A protein surface that mixes exposed hydrophobic side chains with acidic groups and stretches of open backbone poses a chemical problem. Covering the nonpolar parts releases water favorably, but any polar group covered along with them needs a new partner to replace the water it loses. Our target, a Rieske domain-containing protein from a Betaproteobacteria bacterium, presents such a surface, built mostly from strands and loops.

Target sequence: MARIDVTEAVQSLGAGESRALAAGGEEIALCRGDSGVFAVADLCTHAHARLTDGFVLGDLIECPLHQAQYRLDTGELVEGPECPALRTFPLIEQGGRWFVET

The binder is a 64-residue minibinder with two helices joined by a loop.

Starting sequence: NREIRRLEREIRRLERRLAILRERLASGKPSERIRRRLRVAIEETIEMIEINKRRLAEEIRAAQ

This is the structural model for those sequences.
Amino acid sequence: MARIDVTEAVQSLGAGESRALAAGGEEIALCRGDSGVFAVADLCTHAHARLTDGFVLGDLIECPLHQAQYRLDTGELVEGPECPALRTFPLIEQGGRWFVET
Amino acid sequence: NREIRRLEREIRRLERRLAILRERLASGKPSERIRRRLRVAIEETIEMIEINKRRLAEEIRAAQ
Repeated sequence: MARIDVTEAVQSLGAGESRALAAGGEEIALCRGDSGVFAVADLCTHAHARLTDGFVLGDLIECPLHQAQYRLDTGELVEGPECPALRTFPLIEQGGRWFVET
Repeated sequence: NREIRRLEREIRRLERRLAILRERLASGKPSERIRRRLRVAIEETIEMIEINKRRLAEEIRAAQ
């Protein structure tokens, strides 16, 4: 398990924003939802669309291609065509810094 | 009628999406770049609702 410092990326996120980053061999979407910040896979499970090109809608993220909506905290599909849940990554705040675990 | 039910479900889904998009835009929280994208998505969603409502009306008439 790798812990990667993503403090600058988290601090740069405004409300309802997302940012793509590569960490630990993973393509990750960092998202600021209403409840906090989250890390999920950037590739939509339905198609090769990037979730960072879609919308953060409260605590959901919506795929720009087919409008599937996933919970940021669990990756579970809430709305849209049936497809697998998104992978989520722990995002941990410690000592004023932020880390993603891959 | 399965097509009528399908269209009704899709209209309800689009109306839920429209409400969410409008709420995000009204919140004032997103940047101007994101707000511009939200406005486009709102317009597109309204158009899709109209299209699906016309199709629904046609299907209801055809079923009479």

All structures and changes in binding described here are computed predictions, with no measurement to confirm them. Each mutant is made from the working design, the highest-ranked sequence so far, and is compared with it. Substitutions always refer to the binder.

We begin with A41E. Ala41, in the binder's second helix, rests its methyl group against the target's Phe55. The mutant ranks far lower. Glu41 still meets Phe55, but the binder's Arg24 loses its packing against the target's Leu57. A longer, charged side chain is probably hard to accommodate so close to an aromatic ring.

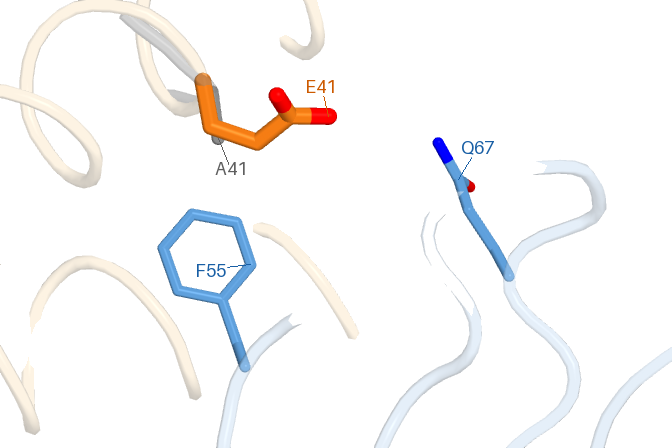
A41E, with the old side chain in gray, the new one in orange, and the target's Phe55 and Gln67 in blue. These views use one predicted model apiece and draw its polar contacts as dashes; a bond that most other predictions lack is treated as absent in the text.

R17N alters the first helix, where Arg17 forms a salt bridge with the target's Glu62 and lies against its Gln67. Predicted affinity falls sharply, and the binder can no longer be placed reliably on the target. Asparagine is neutral and much shorter, so it presumably replaces neither the charge pairing nor the reach of arginine.

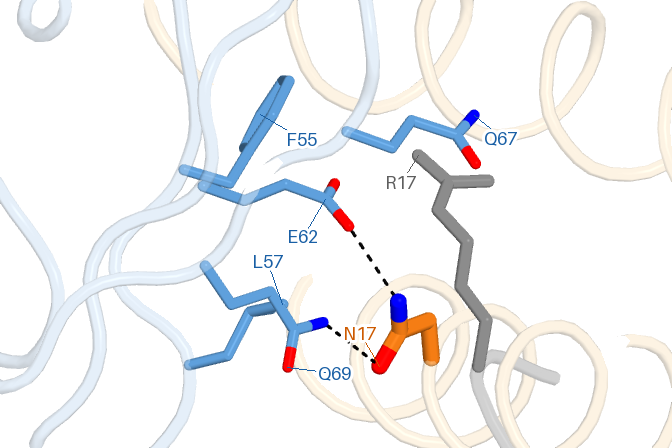
R17N with the target's Phe55, Leu57, Glu62, Gln67 and Gln69.

K29V takes us to the binder's loop, where Lys29 only grazes the target's Ala15 and Asp34. The substitution is predicted to be neutral and is not kept. Val29 retains a faint contact with Ala15 alone, suggesting that the lysine's charge contributes little despite the nearby aspartate.

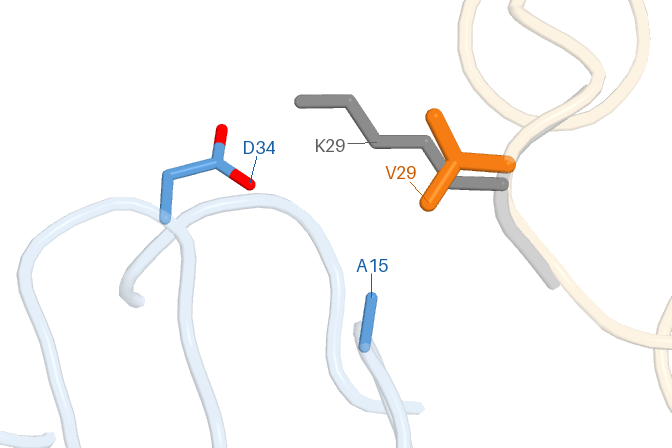
K29V beside the target's Ala15 and Asp34.

R13N+R37S changes an arginine in each helix. Arg13 hydrogen-bonds to the target's Gln67 and leans on its Glu79, while Arg37 hydrogen-bonds to the target backbone at Asp53 and Gly54 and lies against Phe55. This mutant ranks far lower. No dependable binding arrangement emerges. Both replacements may be too short to reach the old partners, although their effects cannot be separated.

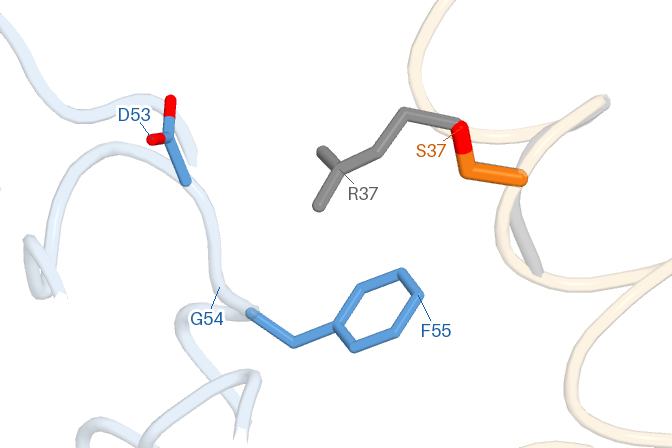
R37S laid onto the earlier design's pose, with the target's Asp53, Gly54 and Phe55.

R13L+R37N replaces the same arginines, the first facing the target's Gln67 and Glu79, the second its Asp53 to Phe55 segment. The pair is predicted to be strongly deleterious, and the binder's position is again uncertain. Leucine has no side-chain hydrogen-bond donor, and asparagine holds its donor close to the helix. Either could account for the loss.

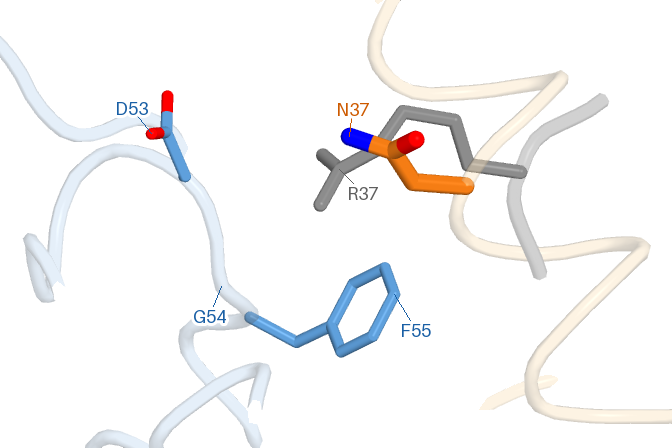
R37N with the target's Asp53, Gly54 and Phe55.

R37F changes only Arg37, the partner of the target's Phe55 ring and the backbone just before it. There is a large fall in predicted affinity, with no well-defined complex. Phenylalanine could in principle pack against another ring, but its side chain cannot donate hydrogen bonds to backbone carbonyls. Nonpolar contact alone appears insufficient here.

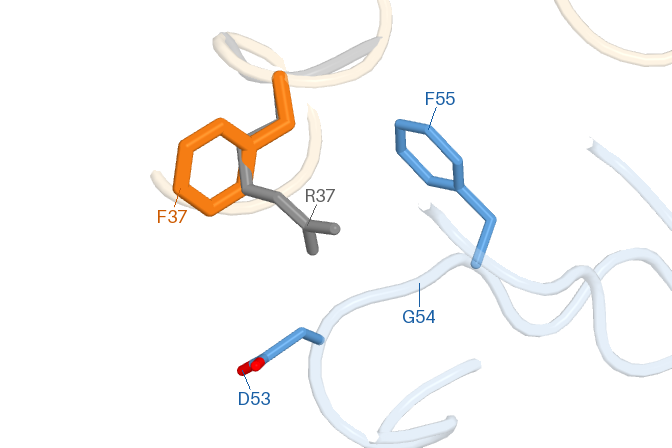
R37F superposed on the earlier design's pose, with the target's Asp53, Gly54 and Phe55.

A41V adds two methyl groups to the alanine that touches the target's Phe55. It ranks far lower. Val41 keeps that contact, and the binder's Ser31 even gains hydrogen bonds to the target's Ala15 backbone and Glu17, while the binder's Arg13 stops packing against the target's Glu79. The branched side chain may shift how the binder sits, and valine also favors helices less than alanine does. New contacts do not guarantee a better design.

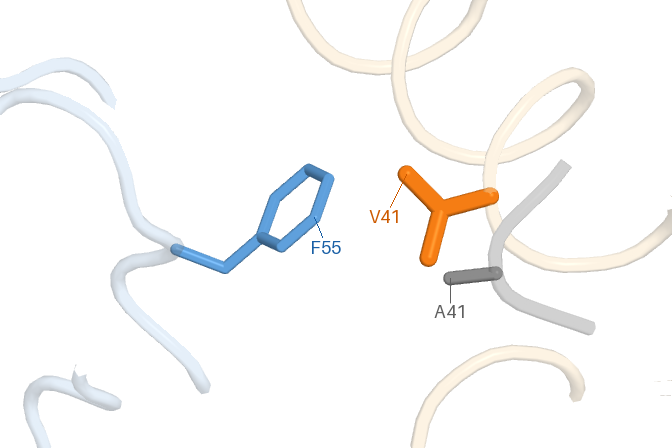
A41V against the target's Phe55.

L14I exchanges isomers in the first helix, where Leu14 just brushes the target's Gln67. Predicted affinity falls. Ile14 makes no persistent contact with the target, but so small a change hardly explains the result. One possibility is that branching at the beta carbon suits the helix or its internal packing less well.

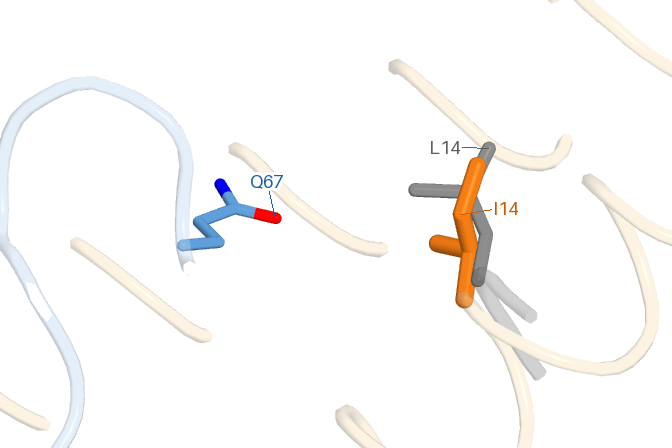
L14I near the target's Gln67.

R37Y puts a ring with a hydroxyl in place of the arginine that contacts the target's Asp53, Gly54 and Phe55. The substitution is predicted to be strongly deleterious and leaves the binding geometry unresolved. Tyrosine can donate a hydrogen bond, so having a donor is apparently not enough. All the replacements tried here lack arginine's combination of flexible reach and positive charge.

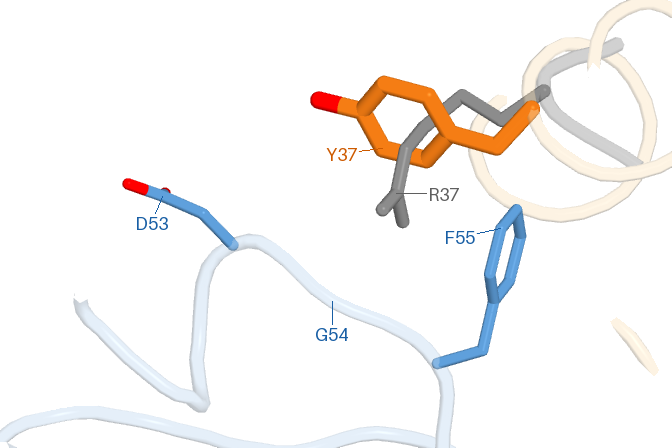
R37Y laid onto the earlier design's pose, beside the target's Asp53, Gly54 and Phe55.

I20F+K29Y introduces two aromatic residues. Ile20, in the first helix, sits against the target's Leu57, and Lys29 skims its Ala15 and Asp34. The mutant ranks far lower. Phe20 still meets Leu57 and Tyr29 settles on Ala15, but the binder's Arg24 loses its salt bridge to the target's Asp34, and its Arg37 loses the hydrogen bond to the target's Gly54. Bulk at either position may displace these polar contacts.

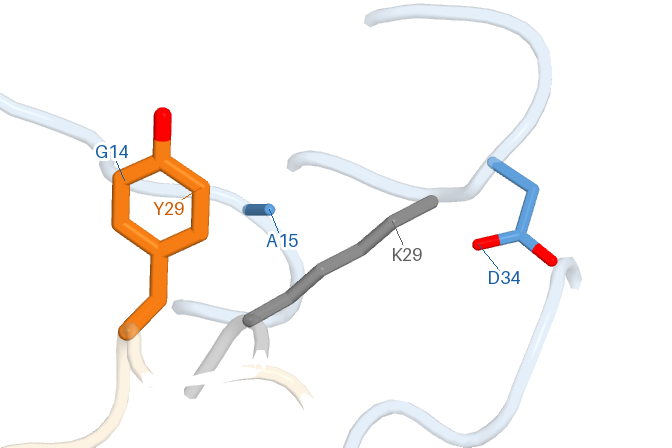
K29Y with the target's Gly14, Ala15 and Asp34.

R24H+K29F changes the same lightly engaged lysine along with Arg24, a first-helix residue that pairs with the target's Asp34 and rests on its Leu57. Predicted affinity falls steeply. His24 gives up the salt bridge, keeps Leu57 and hydrogen-bonds to the target's Val56 backbone, while Phe29 lies against its Ala15. An aromatic residue at position 29 is shared with the previous mutant, which makes it a suspect, but neither mutant isolates it.

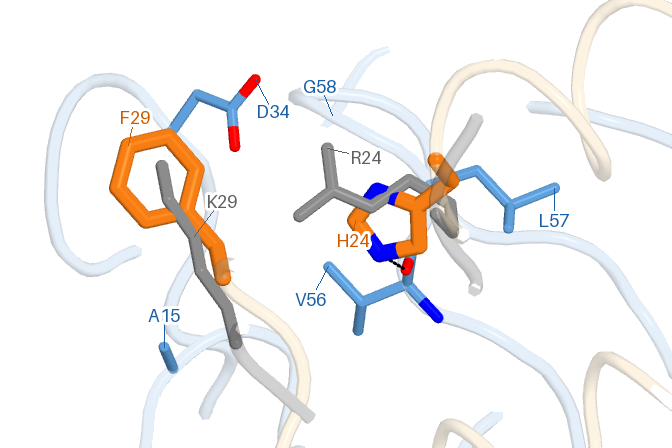
R24H+K29F with the target's Ala15, Asp34, Val56, Leu57 and Gly58.

L21Q+L38A replaces a leucine in each helix: Leu21 touches the target's Leu57, and Leu38 its Phe55. The combination is predicted to be highly deleterious, and no trustworthy placement of the binder remains. Making one leucine polar and truncating the other probably erodes the hydrophobic center of the interface, and may also loosen the packing between the helices.

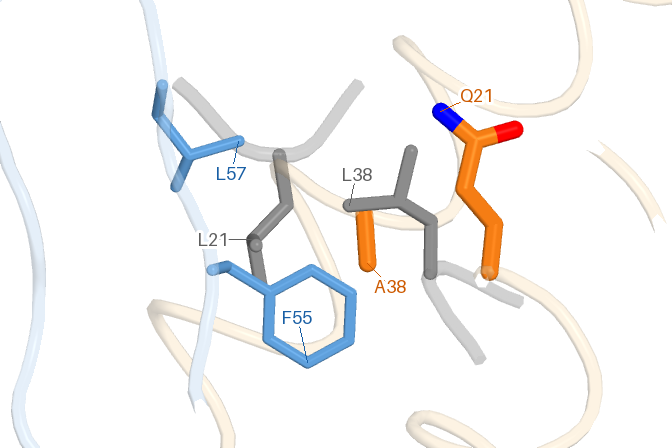
L21Q+L38A with the target's Phe55 and Leu57.

R13Y+P30F alters Arg13, the partner of the target's Gln67 and Glu79, and Pro30, a loop residue in marginal contact with its Ala15. It ranks far lower, with a complex too uncertain to read contacts from. The cause could be the missing arginine, the loss of proline's restraint on the loop, or the bulk of either ring.

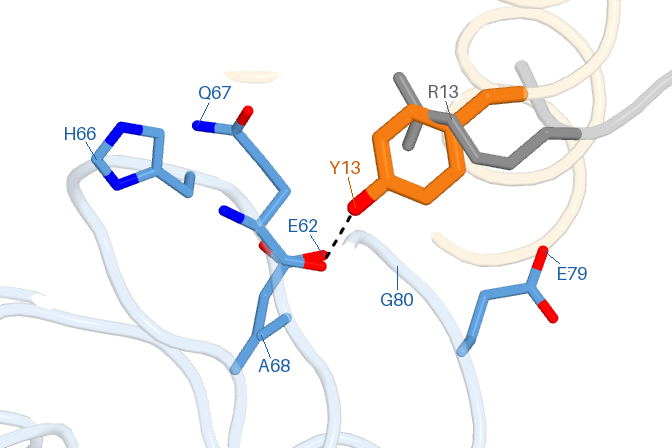
R13Y among target residues including Glu62, Gln67 and Glu79.

R6E+I20L makes two changes in the first helix of what is still the starting sequence. Arg6 has no lasting contact with the target, whereas Ile20 lies against its Leu57. Predicted affinity rises, and this mutant becomes the working design. Glu6 stays clear of the target and Leu20 keeps the Leu57 contact. Nearby, the binder's Arg17 and Leu21 gain packing against the target's Glu62 and Phe55, respectively, and its Arg24 gains a hydrogen bond to the target's Val56 backbone. Leucine may let the helix seat more closely, while glutamate may relieve repulsion in an arginine-rich stretch. Neither can be credited alone.

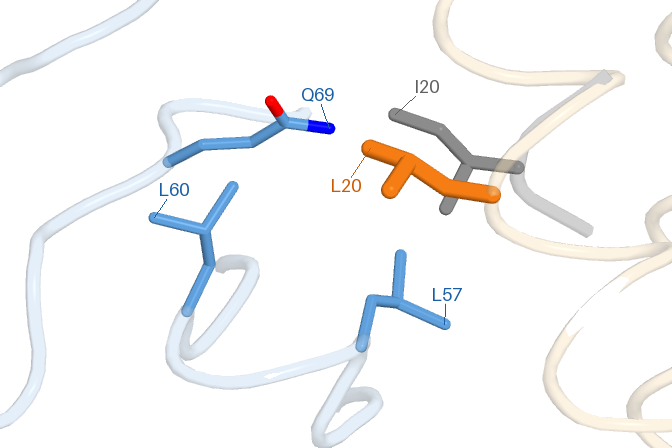
I20L with the target's Leu57, Leu60 and Gln69.

L20A+P30V changes the new leucine, which rests on the target's Leu57, and the proline at the edge of its Ala15. The mutant ranks lower than the working design. Ala20 still touches Leu57, Val30 has no stable target contact, and the binder's Arg24 loses a hydrogen bond that the working design makes to the target's Gly58 backbone. Less buried nonpolar surface and a looser loop are both plausible causes.

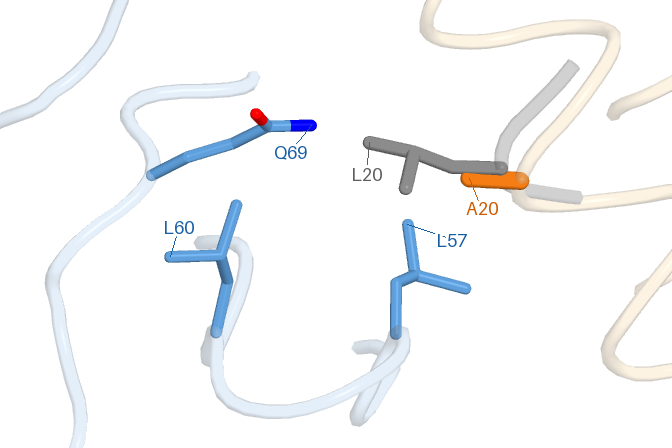
L20A with the target's Leu57, Leu60 and Gln69.

P30W changes only the loop proline, with its slight touch on the target's Ala15. The substitution is predicted to be strongly deleterious. Trp30 spreads over the target's Ala15 and Gly16, but the binder's Lys29 no longer packs against Ala15, and its Arg24 loses the hydrogen bonds to the target's Val56 and Gly58. The large ring seems to gain its contacts at the expense of its neighbors.

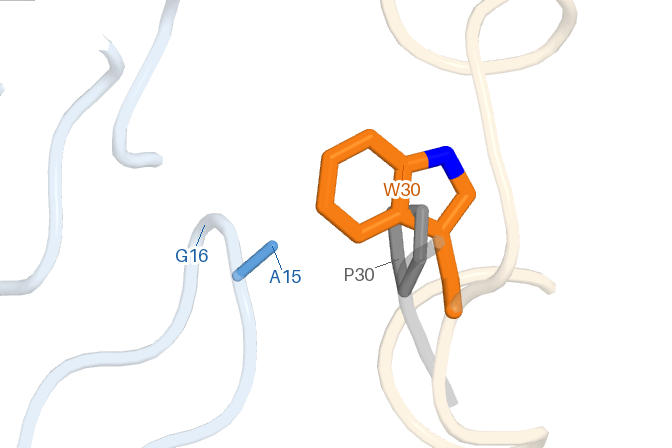
P30W beside the target's Ala15 and Gly16.

R24Q replaces an arginine that, in the working design, forms a salt bridge with the target's Asp34, hydrogen-bonds to its backbone at Val56 and Gly58, and lies along Leu57. The mutant ranks higher and becomes the working design. Gln24 preserves the backbone bonds and the Leu57 packing, although the salt bridge is gone and the binder's Leu21 no longer packs against the target's Phe55. A neutral amide may satisfy this backbone at a lower cost in shedding water, making the salt bridge dispensable.

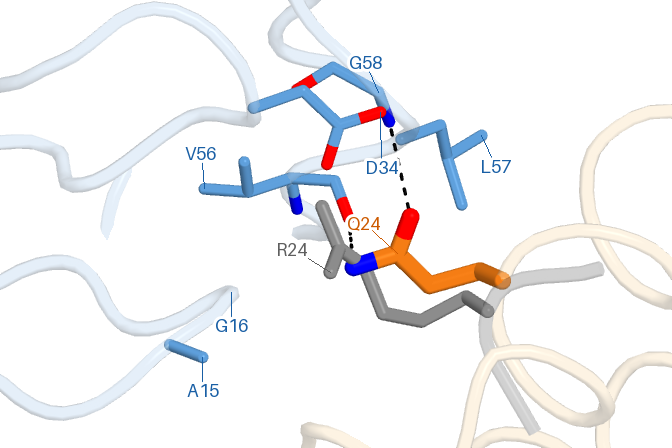
R24Q with target residues including Asp34, Val56, Leu57 and Gly58.

L38E+A41M changes two second-helix residues that both lie against the target's Phe55. Predicted affinity falls a long way. Met41 touches the ring, but Glu38 makes no consistent target contact. In the binder's other helix, Arg17 loses a hydrogen bond to the target's Gln67, and Leu20 and Gln24 come away from its Leu57. Charge at position 38, bulk at position 41, or both may tilt the binder off the site.

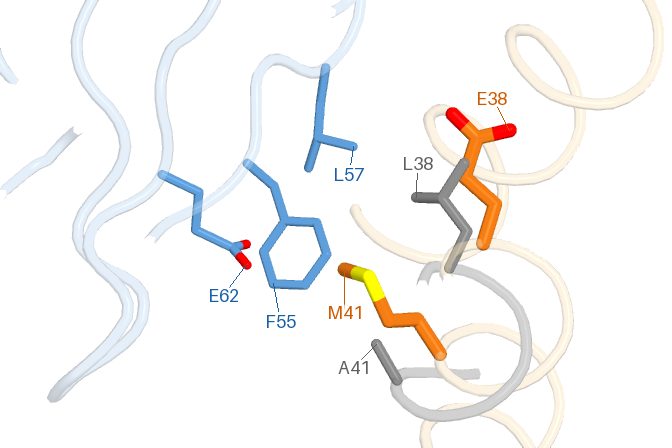
L38E+A41M with the target's Phe55, Leu57 and Glu62.

The best design overall therefore carries R6E+I20L+R24Q. It ranks far higher than the starting design, and its interface is predicted with confidence.

Final sequence: NREIRELEREIRRLERRLALLREQLASGKPSERIRRRLRVAIEETIEMIEINKRRLAEEIRAAQ

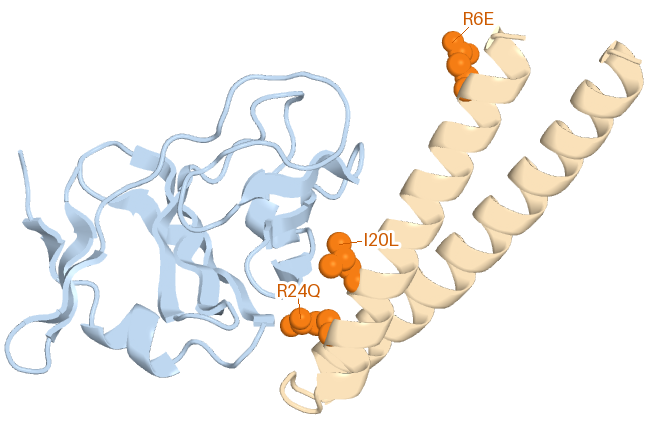
The final complex, with the target in pale blue, the binder in pale orange, and the side chains changed by R6E+I20L+R24Q as orange spheres.

The predictions favor a binder that covers the target's Phe55 and Leu57 with closely fitted aliphatic side chains. Binder residues Leu20 and Leu21 meet Leu57, while Leu38 and Ala41 meet Phe55. Position 41 does best when small, since even valine ranks far lower. The evidence for the leucines is less direct because it comes from paired substitutions.

Around this center, the predictions favor polar side chains with suitable reach. On the binder, that means Arg37 for the target's Asp53 and Gly54 backbone, Arg17 for its Glu62 and Gln67, and neutral Gln24 for its Val56 and Gly58 backbone. The binder's Arg13 and Arg16 engage the target's Glu79, although the first is never changed alone and the second is untested.

The changes to avoid, by these predictions, are replacing Arg17 or Arg37, placing negative charge or extra bulk against the target's Phe55, and putting isoleucine at binder position 14. Large aromatic residues in the binder's loop also look unfavorable, most clearly at position 30, where added contact at the rim comes with the loss of hydrogen bonds to the target's backbone.